The target is a helix-turn-helix transcriptional regulator from Eubacteriales, or possibly one domain of it.

Target sequence: MALKDRIKEERVKLNLNQVELAKIFNVTKQTVSNWESGNRIPDTLMLTKLADFFNISVDSLLGRPSLDRKDSNDKFIDELDSPDDIKELIKVFMSLDEESKEKMLKIAQVFIDEEKQNK

Starting binder: DNSPMSPEQEREAREAKRLYLLVADSIERGDEAGTRRNARIFFAYSRMLYRLSTNEQFRSLLLGMMVLMYMKLEAAAQ

Structure prediction before any mutation:
């Protein structure tokens, strides 16, 4: 599949519309539409971001075969290849001392509760 | 990297917060399918930002928000 089709496929898998994806990546809806029609190709940095967001390799996003991945492209394993990244992040957090954990959570909670300055 | 967050990182953190609040709202409304969808998006975005950055303050904020949401989702599942 071409990159344009891969981007659309992965967006739809997350149940996102083009406006929502555009907001996440701080681009216009027209930019996402151009990616999915093939009118524009995302630059290298954006391709890396999209691949990480979709939790796939850049090669998979580009639709490029590799020897190992071509042999496994029809396998269910690639679709189960989403790591338990959240579990690994929790392990990183749990490795902190208690003071650091409390500080991290407090800072995040304050940020979440903070109101935007309208003026 | 101990630098203050860049303006881009501040904007990205606010987007992660917006996504966090969508999950929290879905939980409060008892919208199980919406909670699952919104949580998936929040973690995908926050994890991406965490993995791509070397800024310590930004990574710490993102990890903190992800841990808070993990705890909130565990509590909601009971």
């Amino acid at each position: 599949m071409a990159l344009k089709d891969r981007i659309k496929e992965e967006r739809v898998k997350l149940n996102l519309n083009q406006v929502e994806l555009a907001k996440i990546f701080n681009v216009t809806k027209q930019t996402v539409s151009n990616w999915e029609s093939g009118n524009r190709i995302p630059d290298t940095l954006m391709l890396t971001k999209l691949a990480d967001f979709f939790n796939i390799s850049v090669d998979s996003l580009l639709g490029r075969p590799s020897l190992d991945r071509k042999d496994s492209n029809d396998k269910f394993i690639d679709e189960l290849d989403s790591p338990d990244d959240i579990k690994e992040l929790i392990k990183v957090f749990m490795s902190l001392d208690e003071e650091s954990k409390e500080k991290m959570l407090k800072i995040a909670q304050v940020f979440i509760d903070e109101e935007k300055q309208n003026k | 990297d101990n630098s203050p967050m860049s303006p881009e990182q501040e904007r990205e953190a606010r987007e992660a917060k917006r996504l966090y609040l969508l999950v929290a709202d879905s939980i409060e409304r008892g919208d199980e399918a919406g909670t699952r969808r919104n949580a998936r998006i929040f973690f995908a975005y926050s994890r991406m930002l965490y993995r791509l950055s070397t800024n310590e303050q930004f990574r710490s904020l993102l990890l903190g928000m992800m841990v808070l949401m993990y705890m909130k989702l565990e509590a909601a599942a009971q």

All structures here are computed rather than measured, as is every judgment of whether an edit helps, harms or leaves binding alone.

## Mutant 1: position 64

The edit p.Gly64Asp falls in binder helix 3, where glycine grazes the target's Met104, Leu105 and Ala108. This mutant is far less likely to bind, by the model, and the starting design remains the parent. No reliable pose emerges, probably because a charged side chain cannot fit against this close, nonpolar surface.

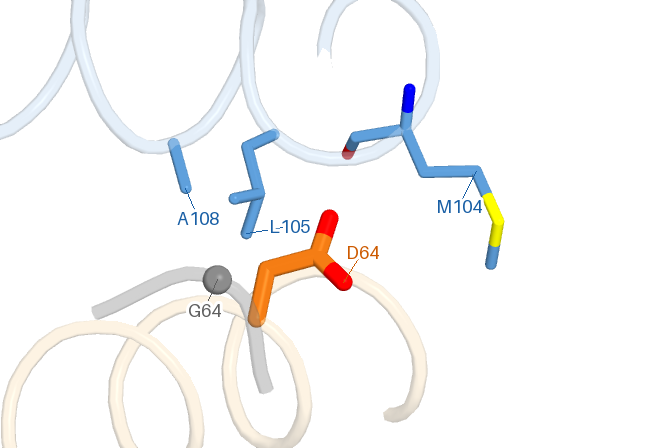
The p.Gly64Asp edit beside target Met104, Leu105 and Ala108, with the old residue in gray, the new one in orange and target residues in blue. In every panel, a dashed line is a polar contact in that particular model; the description keeps to bonds found in a majority of the models.

## Mutant 2: position 40

In binder helix 2, p.Arg40Gly removes a side chain that hydrogen-bonds to the backbone of target Lys13 and rests against Leu14. The ranking hardly moves, and the parent stays. Glycine makes no lasting contact, suggesting that the arginine's interactions contribute little in this pose.

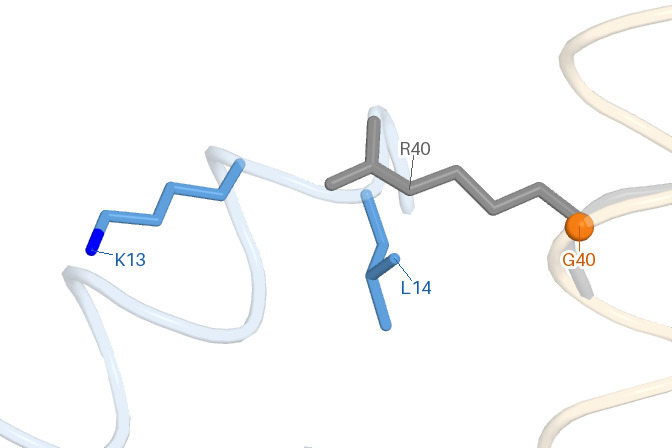
The p.Arg40Gly edit with target Lys13 and Leu14.

## Mutant 3: position 50

The edit p.Tyr50Phe takes the hydroxyl off a helix 2 ring that lies against target Leu89. Predicted binding is essentially unchanged, and the edit is set aside. Phenylalanine meets the same leucine, so the hydroxyl appears dispensable.

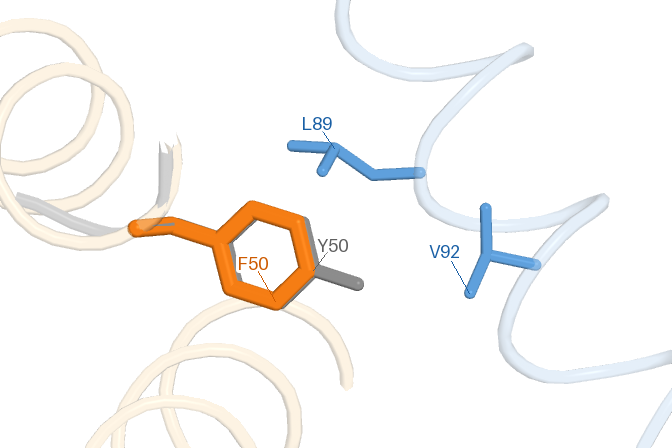
The p.Tyr50Phe edit with target Leu89 and Val92.

## Mutant 4: position 40

With p.Arg40Lys, another positive side chain replaces the arginine that reaches target Leu14 and the Lys13 backbone. The mutant ranks level with the parent, which is retained. Lysine finds no stable partner, supporting the idea that these contacts are optional.

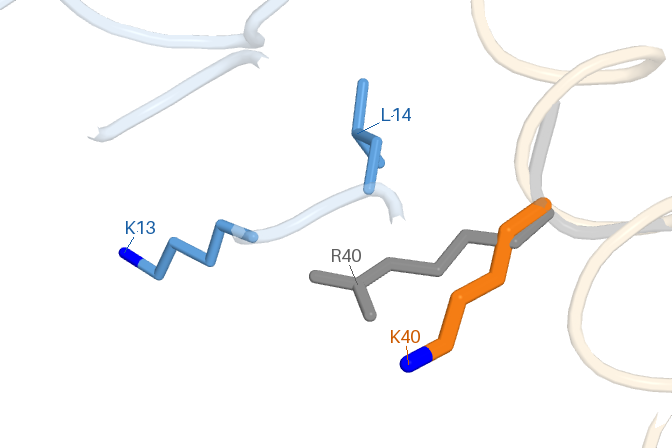
The p.Arg40Lys edit with target Lys13 and Leu14.

## Mutant 5: position 43

The helix 2 edit p.Phe43Met swaps a ring that touches target Ile86 for a flexible chain. It is expected to leave affinity about the same and is not kept. Methionine also reaches Ile86, presumably being long and hydrophobic enough to stand in for the ring.

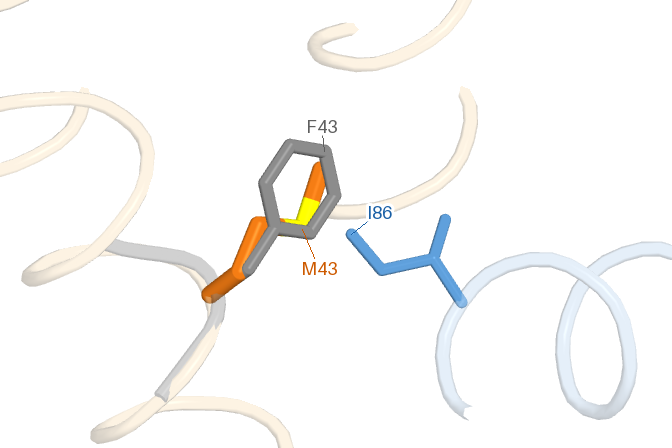
The p.Phe43Met edit with target Ile86.

## Mutant 6: position 17

In binder helix 1, p.Lys17Arg replaces a lysine that lies along target Phe111 and Ile112 and hydrogen-bonds to the backbones of Phe111 and Glu114. The mutant is a better predicted binder and becomes the parent. Arginine gives up the Glu114 hydrogen bond, keeps the other interactions and adds contact with Glu115. Its broad, positive guanidinium group may suit the acidic end of this target helix.

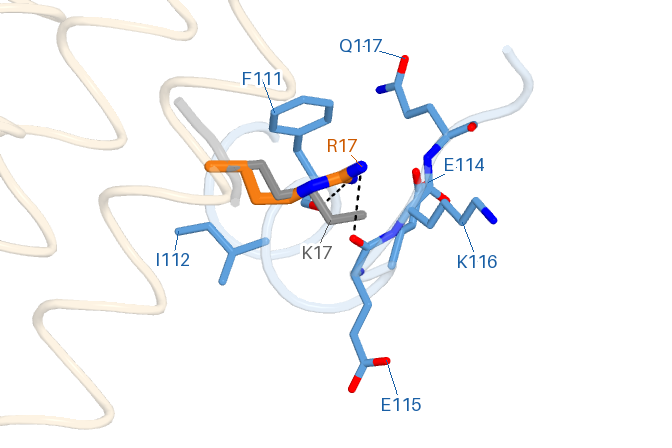
The p.Lys17Arg edit with target Phe111, Ile112 and Glu114 through Gln117.

## Mutant 7: position 50

The edit p.Tyr50Arg puts a charge in place of a ring that, in this parent, only brushes target Val92. It ranks lower and is dropped. Arginine makes marginal contact with target Leu89, and binder Arg40 leaves target Leu14. Since phenylalanine is tolerated here, the likelier problem is that this nonpolar patch prefers an uncharged ring.

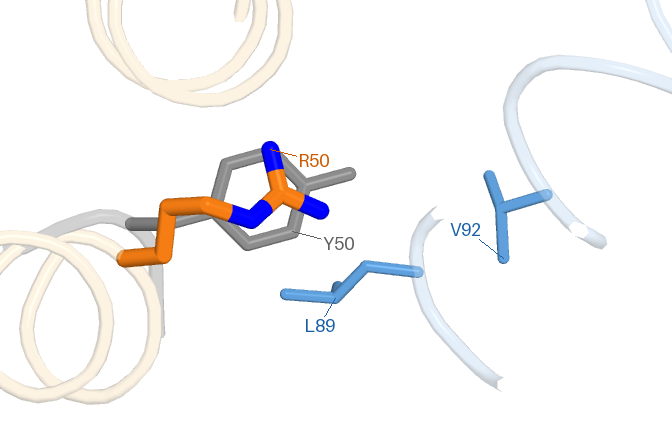
The p.Tyr50Arg edit with target Leu89 and Val92.

## Mutant 8: position 17

With p.Arg17His, a short ring replaces the arginine that touches target Phe111, Ile112 and Glu115 and hydrogen-bonds to the Phe111 backbone. The edit is expected to reduce affinity sharply, so Arg17 stays. Histidine touches the same residues, but its hydrogen bond moves to the Ile112 backbone. Such similar contacts hardly explain the size of the drop; the reach and positive charge shared by lysine and arginine may be what matters.

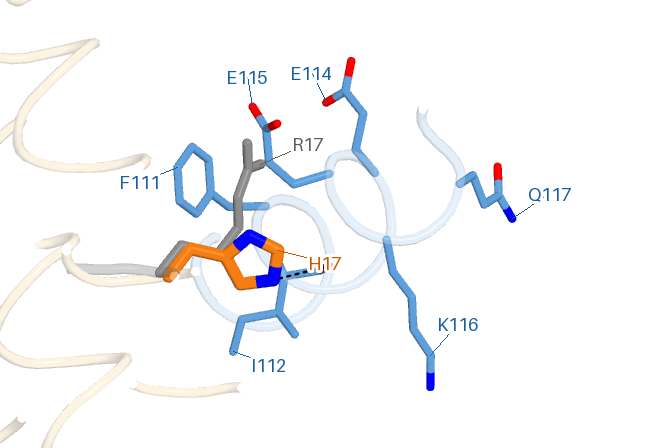
The p.Arg17His edit with target Phe111, Ile112 and Glu114 through Gln117.

## Mutant 9: position 18

The helix 1 edit p.Arg18Gln neutralizes a residue that sits against the like-charged target Lys23. By the model, the mutant is about as likely to bind as the parent, and it is not adopted. Glutamine instead touches and hydrogen-bonds to target Glu115, while binder Val67 loses target Ile90. These changes may cancel, or the position may simply matter little.

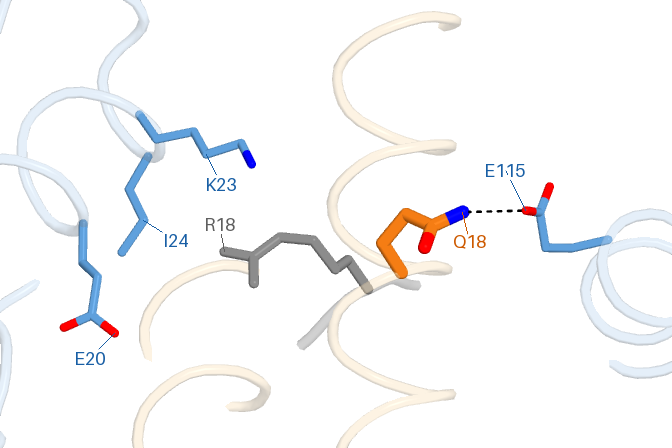
The p.Arg18Gln edit with target Glu20, Lys23, Ile24 and Glu115.

## Mutant 10: position 52

In helix 2, p.Leu52Phe enlarges a side chain that leans on target Lys49. The ranking is about the same, so leucine stays. The ring spreads across target Leu45, Thr48, Lys49 and Asp52, while binder Arg40 loses target Leu14. Wider coverage of this partly polar surface apparently adds little.

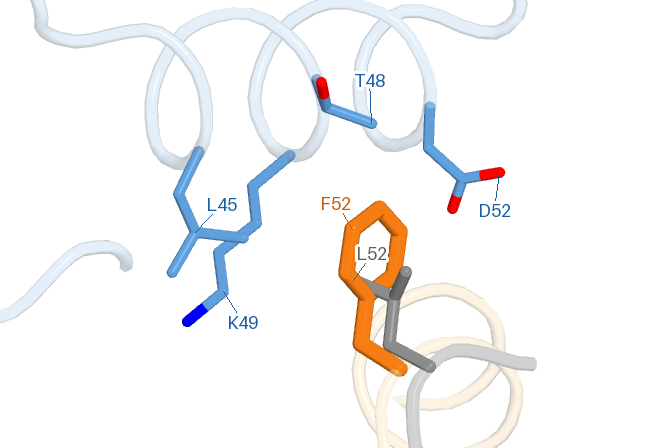
The p.Leu52Phe edit with target Leu45, Thr48, Lys49 and Asp52.

## Mutant 11: position 44

The edit p.Ala44Ser adds a hydroxyl to a helix 2 residue touching target Phe53. Predicted affinity holds steady, and the parent is unchanged. Serine keeps the contact, probably because it is nearly as small as alanine.

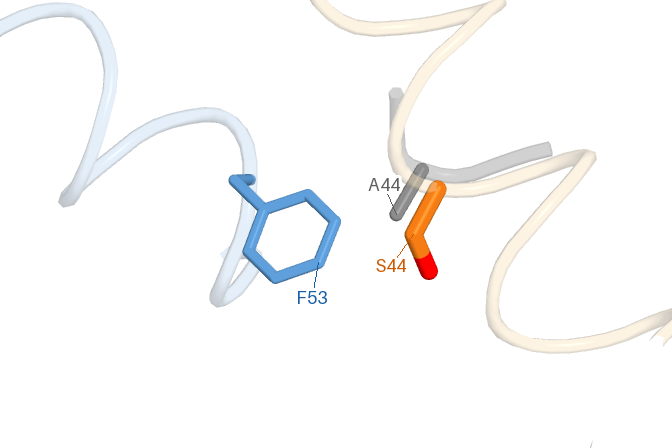
The p.Ala44Ser edit with target Phe53.

## Mutant 12: position 18

With p.Arg18Trp, a bulky aromatic group replaces the positive side chain next to target Lys23. This mutant ranks alongside the parent and is not carried forward. Tryptophan rests on Lys23 without the charge repulsion. As glutamine also makes no difference, that repulsion seems to cost little.

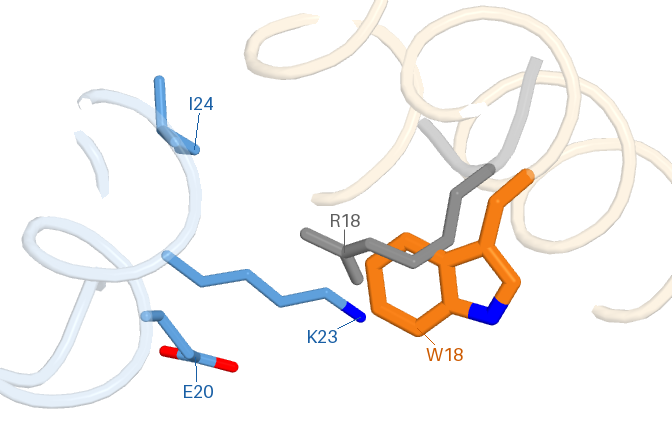
The p.Arg18Trp edit with target Glu20, Lys23 and Ile24.

## Mutant 13: position 47

The helix 2 edit p.Arg47His shortens a side chain lying against target Asp85. The mutant ranks higher and takes over as parent. Histidine keeps Asp85 and adds Ile86; elsewhere, binder Arg36 gains target Glu79 and binder Leu63 loses target Phe93. A compact ring may sit more snugly at this boundary between acidic and hydrophobic residues, though the changes elsewhere could contribute.

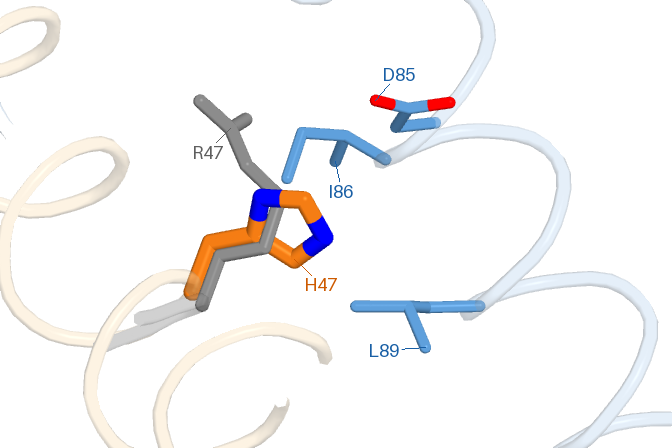
The p.Arg47His edit with target Asp85, Ile86 and Leu89.

## Mutant 14: position 74

In helix 3, p.Glu74Arg reverses the charge of a residue with no consistent target contact. The edit is expected to enhance affinity and joins the parent. Arginine lies against target Asn73 and forms a salt bridge with Asp74. The pose shifts, bringing binder Ala77 onto target Asn73 and Phe76, while binder Arg11 and Arg18 leave target Asn26 and Lys23, respectively. Complementary charge plausibly helps anchor this end of the helix.

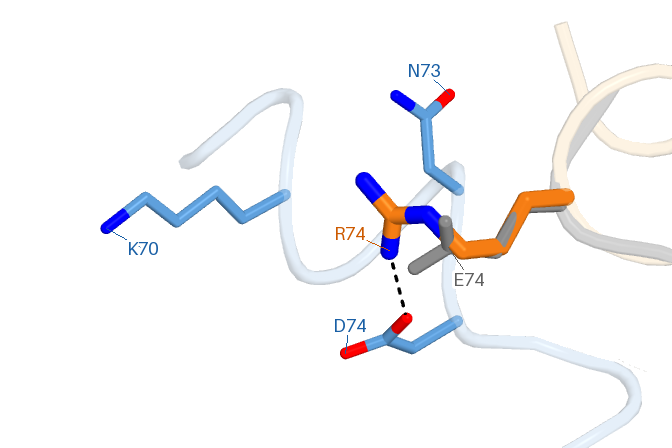
The p.Glu74Arg edit with target Lys70, Asn73 and Asp74.

## Mutant 15: position 13

The helix 1 edit p.Ala13Gly removes a methyl group that meets target Phe111. The mutant is neither a better nor a poorer predicted binder, and alanine is retained. Glycine only skims the ring, so this small contact seems expendable.

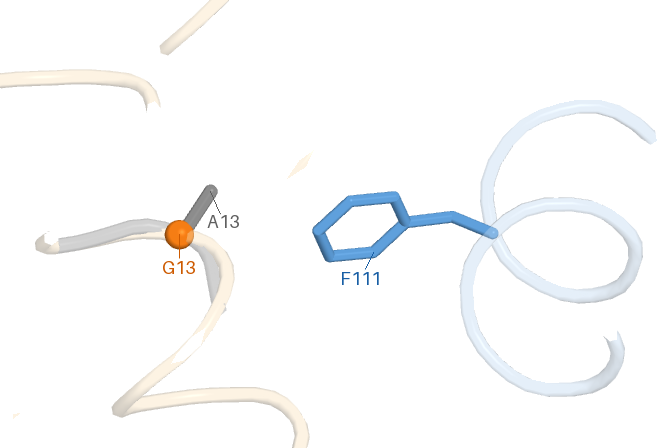
The p.Ala13Gly edit with target Phe111, the old binder overlaid on the new pose.

## Mutant 16: position 43

With p.Phe43Ile, a shorter, branched side chain replaces a ring that now nestles against target Ile77, Leu80 and Ile86. The mutant ranks far lower and is discarded. Isoleucine just grazes Ile86 and the pose shifts: binder Glu32 loses its salt bridge with target Lys75, and both Glu32 and Thr35 leave target Phe76. Methionine's tolerance in an earlier parent suggests that this site needs reach as well as hydrophobicity.

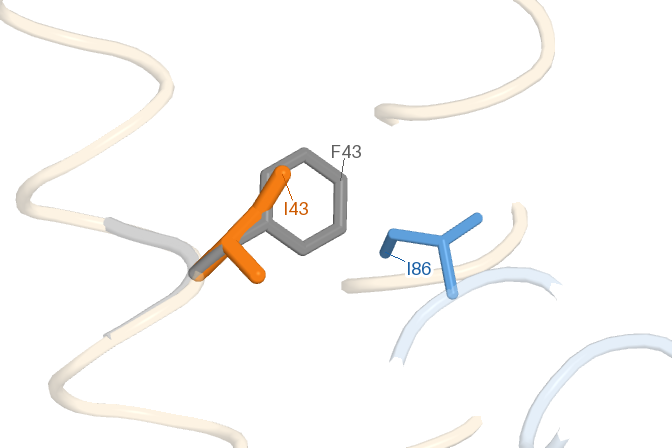
The p.Phe43Ile edit with target Ile86, the old binder overlaid on the new pose.

## The resulting design

The best design is mutant 14, which carries p.Lys17Arg, p.Arg47His and p.Glu74Arg. It ranks far higher than the start, and its interface is predicted with confidence.

Final binder: DNSPMSPEQEREAREARRLYLLVADSIERGDEAGTRRNARIFFAYSHMLYRLSTNEQFRSLLLGMMVLMYMKLRAAAQ

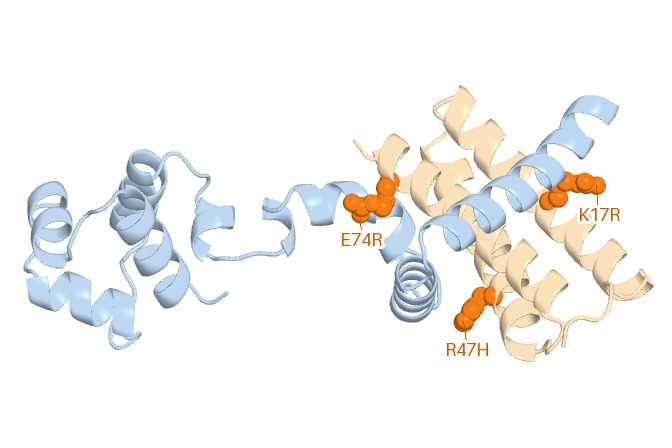
The whole final complex, with the target in pale blue, the binder in pale orange and side chains that differ from the start as orange spheres.

## What the target wants

The predictions favor a hydrophobic core along binder helix 3. Leu61, Leu63, Met65, Met66, Val67, Leu68, Tyr70 and Leu73 cover a target surface that includes Phe76, Ile77, Leu89, Ile90, Phe93, Met104, Leu105, Ala108, Phe111 and Ile112, although none of these binder residues is itself varied. In helix 2, the model prefers a far-reaching hydrophobic side chain at 43, histidine over arginine at 47, and an aromatic ring at 50.

Around this core, the predictions favor long, positive side chains facing acidic ones. In the final pose, binder Arg17 hydrogen-bonds to the target's Phe111 backbone and forms salt bridges with Glu114 and Glu115, while binder Arg74 pairs with target Asp74.

Binder positions 13, 18, 40, 44 and 52 tolerate the edits tried, though Arg40 is tested only before it pairs with target Asp81. The predictions argue against arginine at 50 and, most strongly, against aspartate in place of Gly64, histidine at 17 and isoleucine at 43.